Researcher: Which surface are we trying to cover? The target is profilin-1 from Caenorhabditis elegans, and the binder is a nanobody.

Target sequence: MSGWNAYIDTMTAAAPSIKRCAIVGAADGSVWARTEADNVFKASEEELKTFVALFNDVTQVPAKGADIEGVHYVVPRTEESLIFGKKENTGFFAVKTKSAVLIAVYEGPNEVAAQVRKAVESMQTYLNNAGY

Starting nanobody: EVQLVESGGGLVQPGGSLTLSCAASGFTFDDYALAWYRQAPGKKRELVAGISSGGDTVYMDSVKGRFTISRDNAKNSVYLQMNSLRAEDTAVYYCAAPTGGDYGFDYWGQGTLVTVSS

Predicted complex (target, then binder):
Amino acid sequence: MSGWNAYIDTMTAAAPSIKRCAIVGAADGSVWARTEADNVFKASEEELKTFVALFNDVTQVPAKGADIEGVHYVVPRTEESLIFGKKENTGFFAVKTKSAVLIAVYEGPNEVAAQVRKAVESMQTYLNNAGY
Amino acid sequence: EVQLVESGGGLVQPGGSLTLSCAASGFTFDDYALAWYRQAPGKKRELVAGISSGGDTVYMDSVKGRFTISRDNAKNSVYLQMNSLRAEDTAVYYCAAPTGGDYGFDYWGQGTLVTVSS
């Protein structure tokens, strides 16, 4: 897991508005790495299993929203490998790679959302190119 | 061609109620989540309530139990029932839809003013 923690650090450094993030297995939601210490990413195994299964058909997600860390978000729309959600002044971006789902929870207005997306999509591309 | 038109704002005493309405056109209403945002003087806009295309809702903590978002897909309309109004609810309220290319609710109406005054 220590090798995967470097990717967590890379994403949080690229988008400082990210408060918590994780890399989880796309098949089962198993946690490969997450933010620790002061900003522990606290999603249950059952919640993550349910969450990653949303990528089996992203077109259904806006109808129901999504839950991360026990928080319900409205999902305004989706793209083939992208789910994002909004609640108050917070949101999340999640992207799928071949083997993993990258999840970033951030605080801030819509202006910071593009920075967060770019950080997770850059890592998505890197992991896909590395065969993950 | 996308239009969102809010109505129902006004002056109300603390503890009172208002119903905001938003008439939508120019997109396939049933397919999209909709939201109410508000902007108080000197503050950034904040998401007050959202409703998914299937009717699931999210609320900011300070309005839970007092505000109810709803939608009527037959009328292409979204509503915000505001009860037990407080002075801090004073704001311009905006209806919003996620029909653009931005990562959020990127189409907005002109807003309707709610003033809660003792």

Modeller: A patch of strands with their adjoining loops and helices. Every structure and outcome here is computed, and none has been confirmed by experiment. Numbering runs sequentially along each chain, not by an antibody scheme. Each mutant is built on and compared with the incumbent, the best binder so far.

Researcher: So if I introduce Ser53→Val and Tyr59→Asn in CDR2, with Gly100→Glu in CDR3, does binding go down?

Modeller: No, predicted binding stays equally poor. Neither version settles into a reliable position on the target, so there are no contacts to interpret. The starting nanobody remains the incumbent.

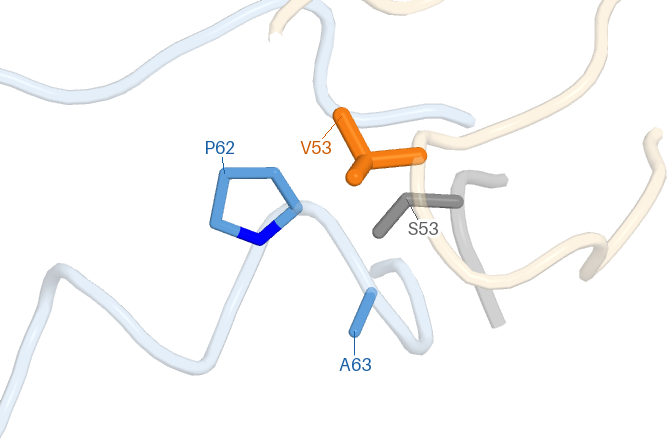
Ser53→Val beside target Pro62 and Ala63, with the old side chain gray, the new one orange and target residues blue. Each close-up shows one of several predicted models, with close polar atoms joined by dashes; only those that persist from model to model count as bonds in the text.

Researcher: Would you expect Thr99→Ser, Gly100→Pro and Gly101→Ser in CDR3 to loosen the binder's hold?

Modeller: No, they tighten the predicted hold, and all are carried forward. Proline may stiffen the loop, but the binder's placement is still uncertain, so contacts cannot explain the gain.

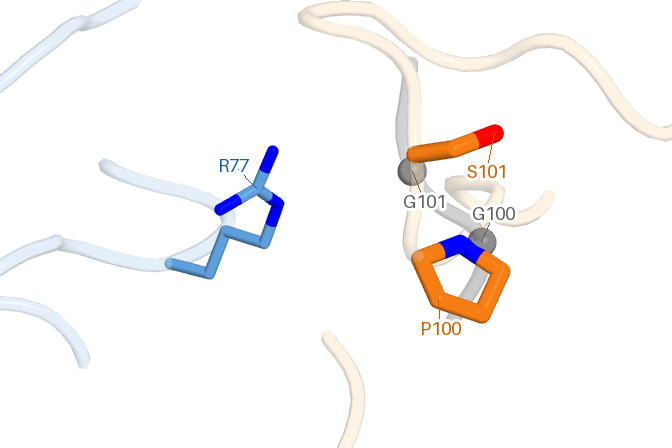
Gly101→Ser and Gly100→Pro with target Arg77.

Researcher: Does Ala33→Gly in CDR1, with Ser101→Glu and Asp102→Gly in CDR3, weaken binding?

Modeller: No, modelled binding looks unaffected. This trims side chains and shifts a negative charge along CDR3, still without a dependable binding position. The incumbent stays.

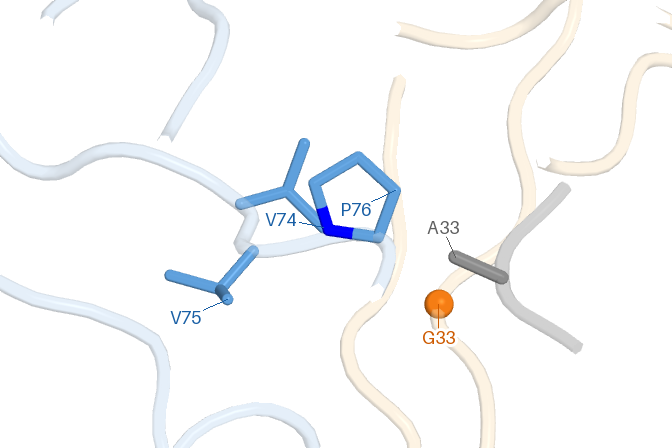
Ala33→Gly with target Val74, Val75 and Pro76.

Researcher: Comment on whether Ser99→Glu, Pro100→Gly and Asp102→Gly favour or disfavour binding.

Modeller: They favour predicted binding, making this the incumbent. A defined interface appears: the binder's backbone hydrogen-bonds to target Arg77 at Gly100 and to target Arg117 at Gly102, while its Glu99 finds no consistent partner. The glycines may let CDR3 bend its backbone toward those arginines, though no change can be credited individually.

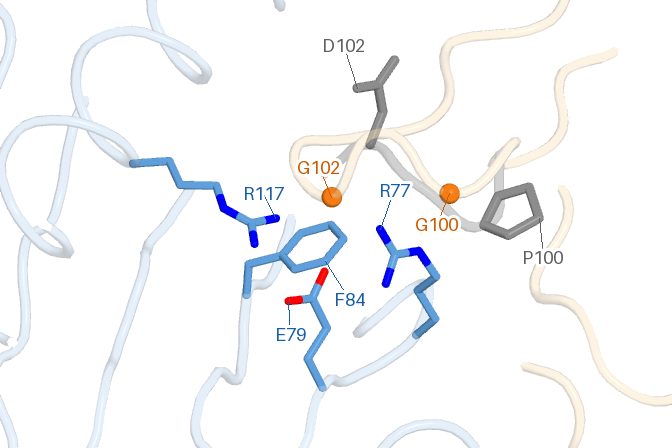
Asp102→Gly and Pro100→Gly, with the old binder overlaid on the new pose, beside target Arg77, Glu79, Phe84 and Arg117.

Researcher: If I introduce Leu34→Met in CDR1 and Gly100→Asp in CDR3, does binding go down?

Modeller: No, it holds steady in the prediction, so the incumbent stays. Binder residue 34 makes no lasting target contact either way. Asp100 keeps the backbone bond to target Arg77, and the binder's Glu99 and Gly102 backbones join in, without a net benefit.

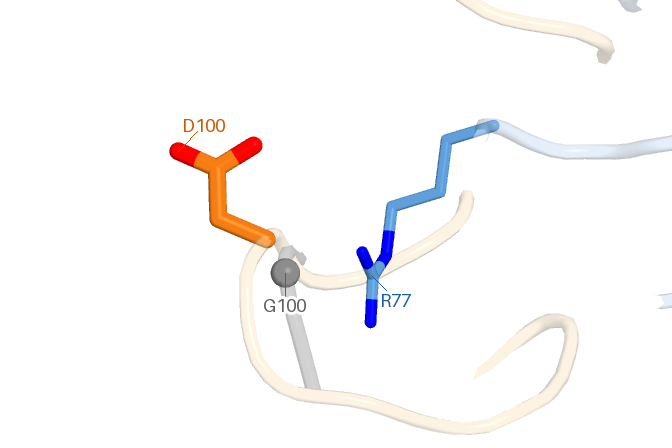
Gly100→Asp with target Arg77.

Researcher: Would you expect Gly100→Asp alone to loosen the hold?

Modeller: No, it tightens the modelled hold and is kept. Again the binder's backbone at 99 and 102 joins that at 100 in bonding to target Arg77. Binder Gly102 loses its bond to target Arg117, and binder Val58 shifts from target His72 and Tyr73 to Lys87. An acid plausibly suits this arginine-bearing patch, although no salt bridge appears and glutamate here did not rescue the starting loop. The comparison suggests Met34 offset the gain in the previous mutant.

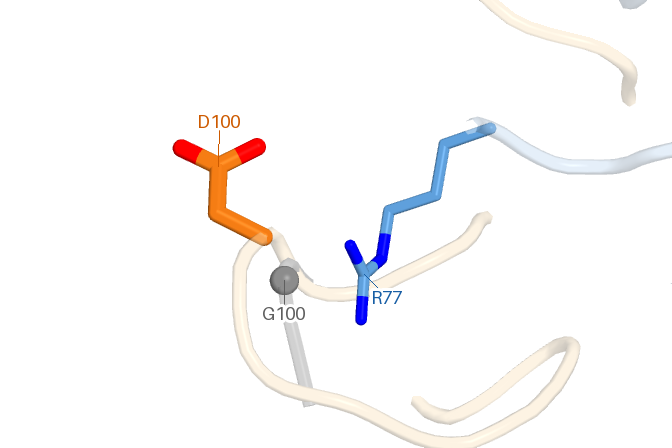
Gly100→Asp beside target Arg77.

Researcher: Does Asp31→Thr in CDR1 weaken binding?

Modeller: Yes, it is predicted to, so Asp31 stays. Neither side chain consistently reaches the target. Elsewhere, binder Asp61 loses its backbone bond to target Glu88, while binder Val58 regains target His72 and Tyr73. The effect seems indirect, and the local contacts don't explain it.

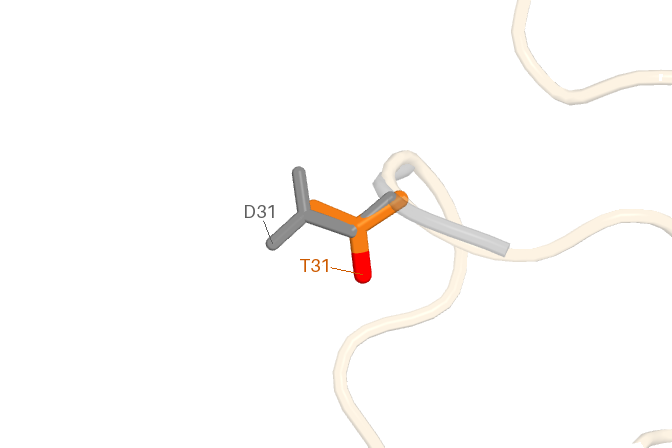
Asp31→Thr, with no target residue near enough to draw.

Researcher: Comment on whether Ser52→Gly in CDR2 favours or disfavours binding.

Modeller: It favours predicted binding by a large margin and joins the incumbent. Ser52 rested against target Ala63 and hydrogen-bonded to its backbone, whereas glycine only grazes target Pro62, Ala63 and Val74. However, binder Ala33 gains a backbone-to-backbone bond with target Pro76, and binder Val58 settles against target His72 and Tyr73. Removing the side chain probably lets the surrounding surfaces fit more closely, which can be worth more than a local hydrogen bond.

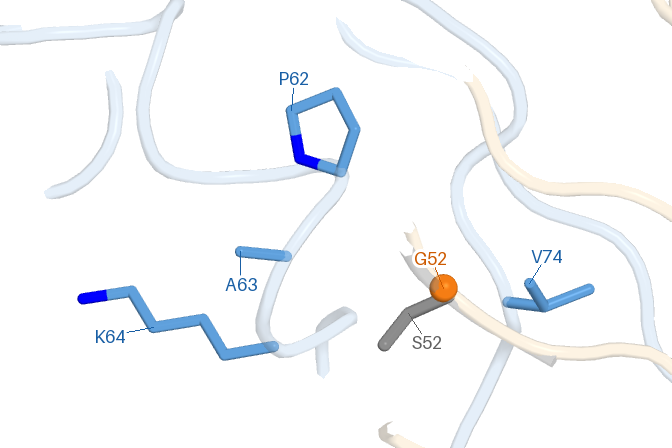
Ser52→Gly with target Pro62, Ala63, Lys64 and Val74.

Researcher: So if I introduce Ser53→Thr next door, does binding go down?

Modeller: No, computed binding holds steady. Threonine preserves serine's hydrogen bonds to the backbone of target Pro62 and Ala63, and adds packing against Pro62. Binder Tyr103 trades target Arg117 for Asn110. The change is not kept.

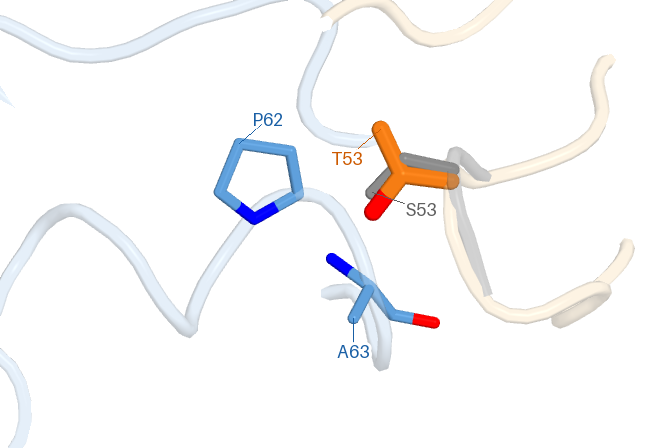
Ser53→Thr with target Pro62 and Ala63.

Researcher: Would you expect Asp31→Thr with Glu99→Lys to loosen the hold?

Modeller: No, the predicted hold is about the same, and the incumbent stands. Binder residue 31 only brushes target Pro62 either way. Residue 99 bonds to target Arg77 through its backbone, which may explain why it tolerates charge reversal. Binder Ser101 gains a backbone bond to target Arg117, but binder Tyr103 leaves that arginine, and binder Gly54 loses its backbone bond with target Ala63.

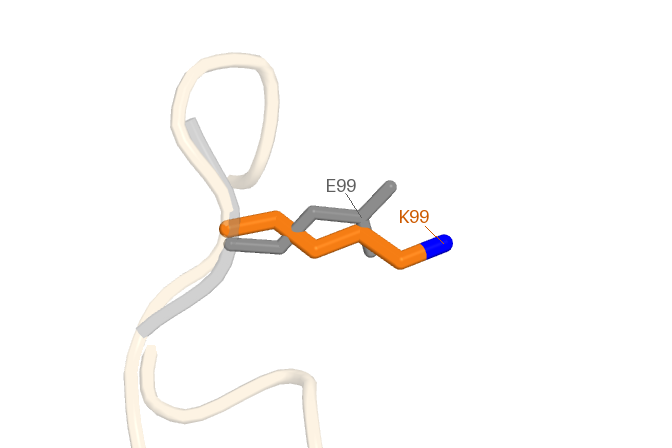
Glu99→Lys, with no target residue close enough to show.

Researcher: Do Ile51→Val and Gly55→Asp in CDR2, together with Glu99→Lys, weaken binding?

Modeller: No, they slightly strengthen modelled binding, and all are kept. Before and after, binder residues 51 and 55 merely skim target Val74 and Ala63 respectively, and 99 bonds to target Arg77. Again binder Ser101 gains its bond to target Arg117 while binder Gly54 loses its bond with target Ala63. Nothing singles out the change responsible.

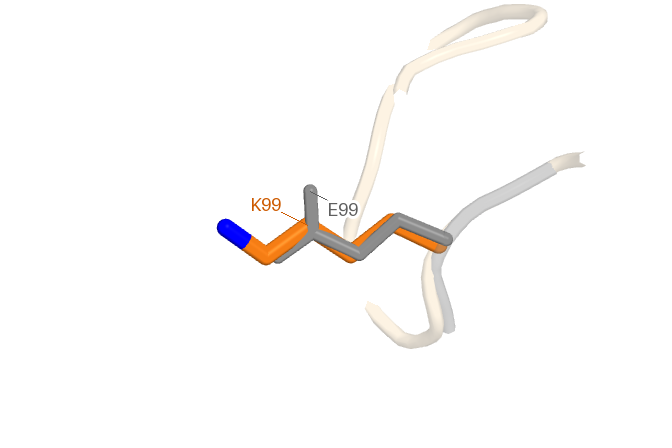
Glu99→Lys, with no target residue within drawing range.

Researcher: Does Ser53→Thr favour or disfavour binding in this background?

Modeller: It does neither in the prediction, so serine stays. Both residues lie against target Pro62 and hydrogen-bond with it and Ala63, so the extra methyl seems to add little. Binder Ser101 loses its bond to target Arg117.

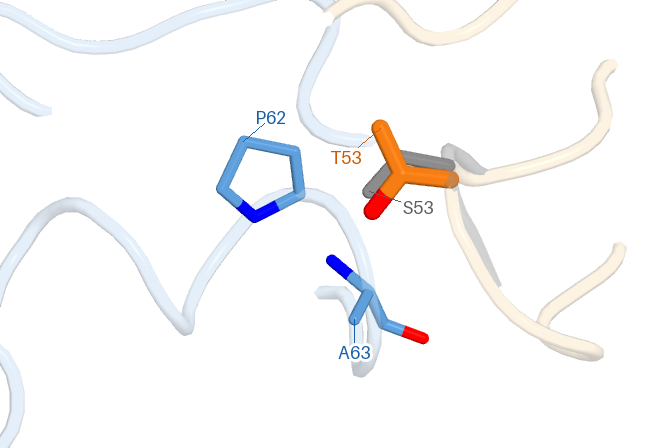
Ser53→Thr beside target Pro62 and Ala63.

Researcher: If I introduce Asp31→Thr and Asp55→Gly, does binding go down?

Modeller: No, it is expected to hold steady, leaving the incumbent in place. These binder positions remain in glancing contact with target Pro62 and Ala63 respectively, so neither acid appears to be an anchor.

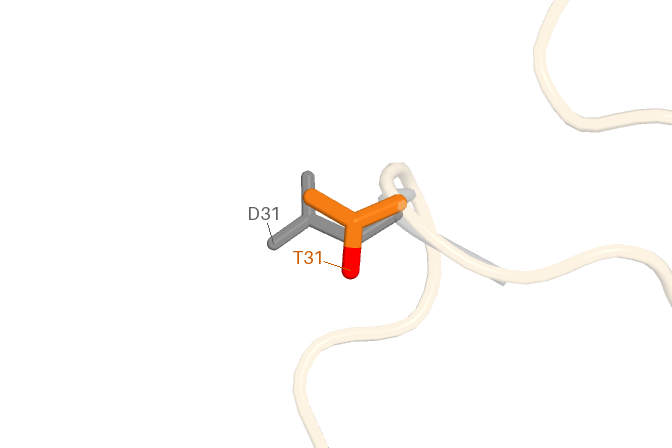
Asp31→Thr, with no target residue close enough to show.

Researcher: Would you expect Leu34→Met and Val51→Ile to loosen the hold?

Modeller: No, the computed hold is essentially unchanged, and neither is kept. Both swaps preserve hydrophobic character: binder residue 34 still lacks a stable target partner, and 51 still just grazes target Val74. Binder Ser101's bond to target Arg117 disappears at no evident cost.

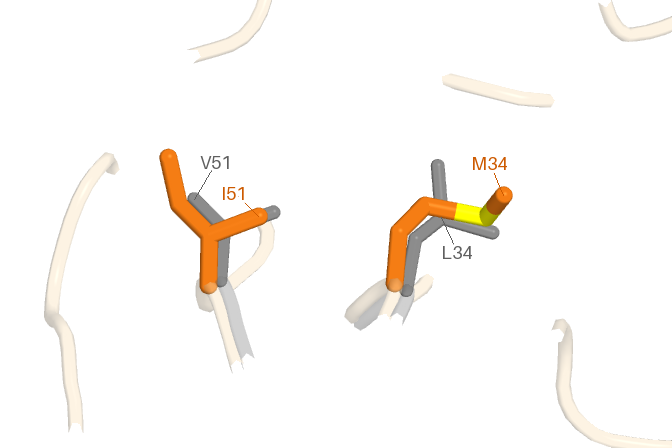
Val51→Ile and Leu34→Met, with no target residue near enough to draw.

Researcher: Does Asp31→Thr alone weaken this incumbent's binding?

Modeller: No, predicted binding looks unaffected, and the incumbent stays. Either residue only skims target Pro62, and binder Ser101 again loses its bond to target Arg117. The earlier penalty for this change apparently depended on the surrounding sequence.

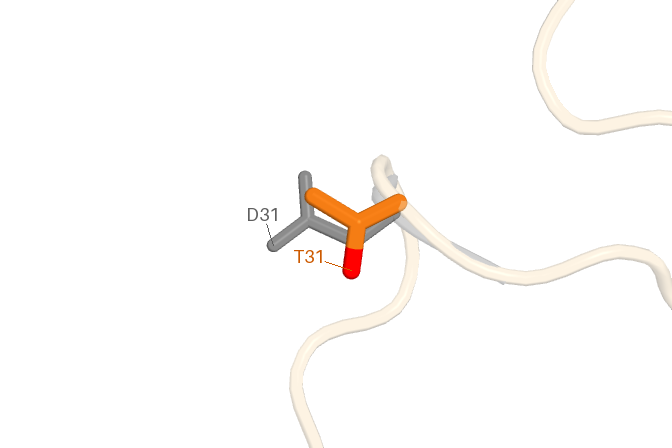
Asp31→Thr, with no target residue within drawing range.

Researcher: Comment on whether Ser53→Thr, Gly54→Ala and Asp55→Gly in CDR2 favour or disfavour binding.

Modeller: They slightly favour predicted binding and are kept. Binder Ala54 rests against target Ala63, where glycine only brushed Pro62 and Ala63. Thr53 retains serine's contacts, and binder residue 55 still hardly meets target Ala63. Alanine's methyl is a plausible contributor, but no mutant isolates it.

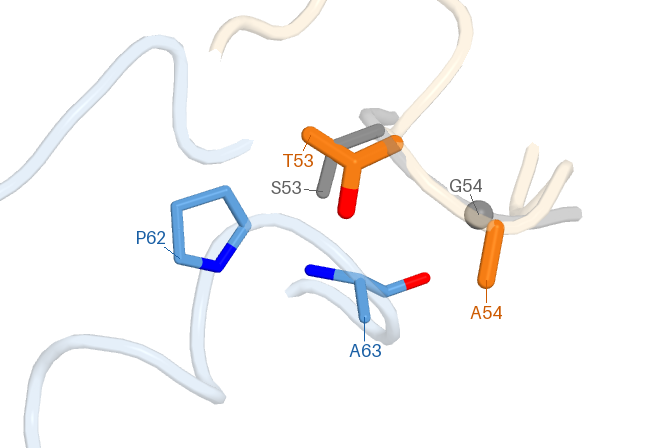
Ser53→Thr and Gly54→Ala with target Pro62 and Ala63.

Researcher: Which design is best overall?

Modeller: That last mutant, which has a confidently modelled interface and is predicted to bind far better than the start.

Its sequence: EVQLVESGGGLVQPGGSLTLSCAASGFTFDDYALAWYRQAPGKKRELVAGVGTAGDTVYMDSVKGRFTISRDNAKNSVYLQMNSLRAEDTAVYYCAAPKDSGYGFDYWGQGTLVTVSS

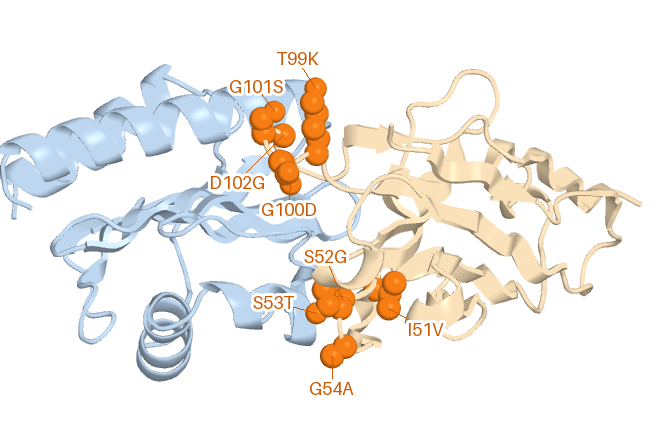
The whole final complex, with the target pale blue, the binder pale orange and side chains that differ from the start as orange spheres.

Researcher: What does this target want from a binder?

Modeller: The predictions favour a CDR3 that offers its backbone to the target's arginines: Lys99, Asp100 and Gly102 bond to target Arg77, and Gly102 also reaches Arg117. Aspartate is preferred to glycine at 100, while 99 accepts either charge. Aromatic side chains follow, with binder Tyr103 against target Phe93, Ala113, Ala114 and Arg117, and binder Phe105 against target Val74, Pro76 and Lys86, though neither was varied.

In CDR2, they favour glycine at 52, serine or threonine at 53 to bond with the backbone of target Pro62 and Ala63, and a small residue at 54. Binder Asp56 and Val58 cover the strand around target His72, binder Tyr32 and Ala33 meet target Arg77 and Pro76, and framework Leu47, Met60 and Asp61 cover target Lys86 to Glu88, with Asp61 forming a salt bridge to Lys87.

They argue against restoring serine at binder position 52 for its hydrogen bond, and against expecting much from peripheral positions 31, 34, 51 and 55. Threonine at 31, in particular, is neutral at best and lowers predicted binding in one background.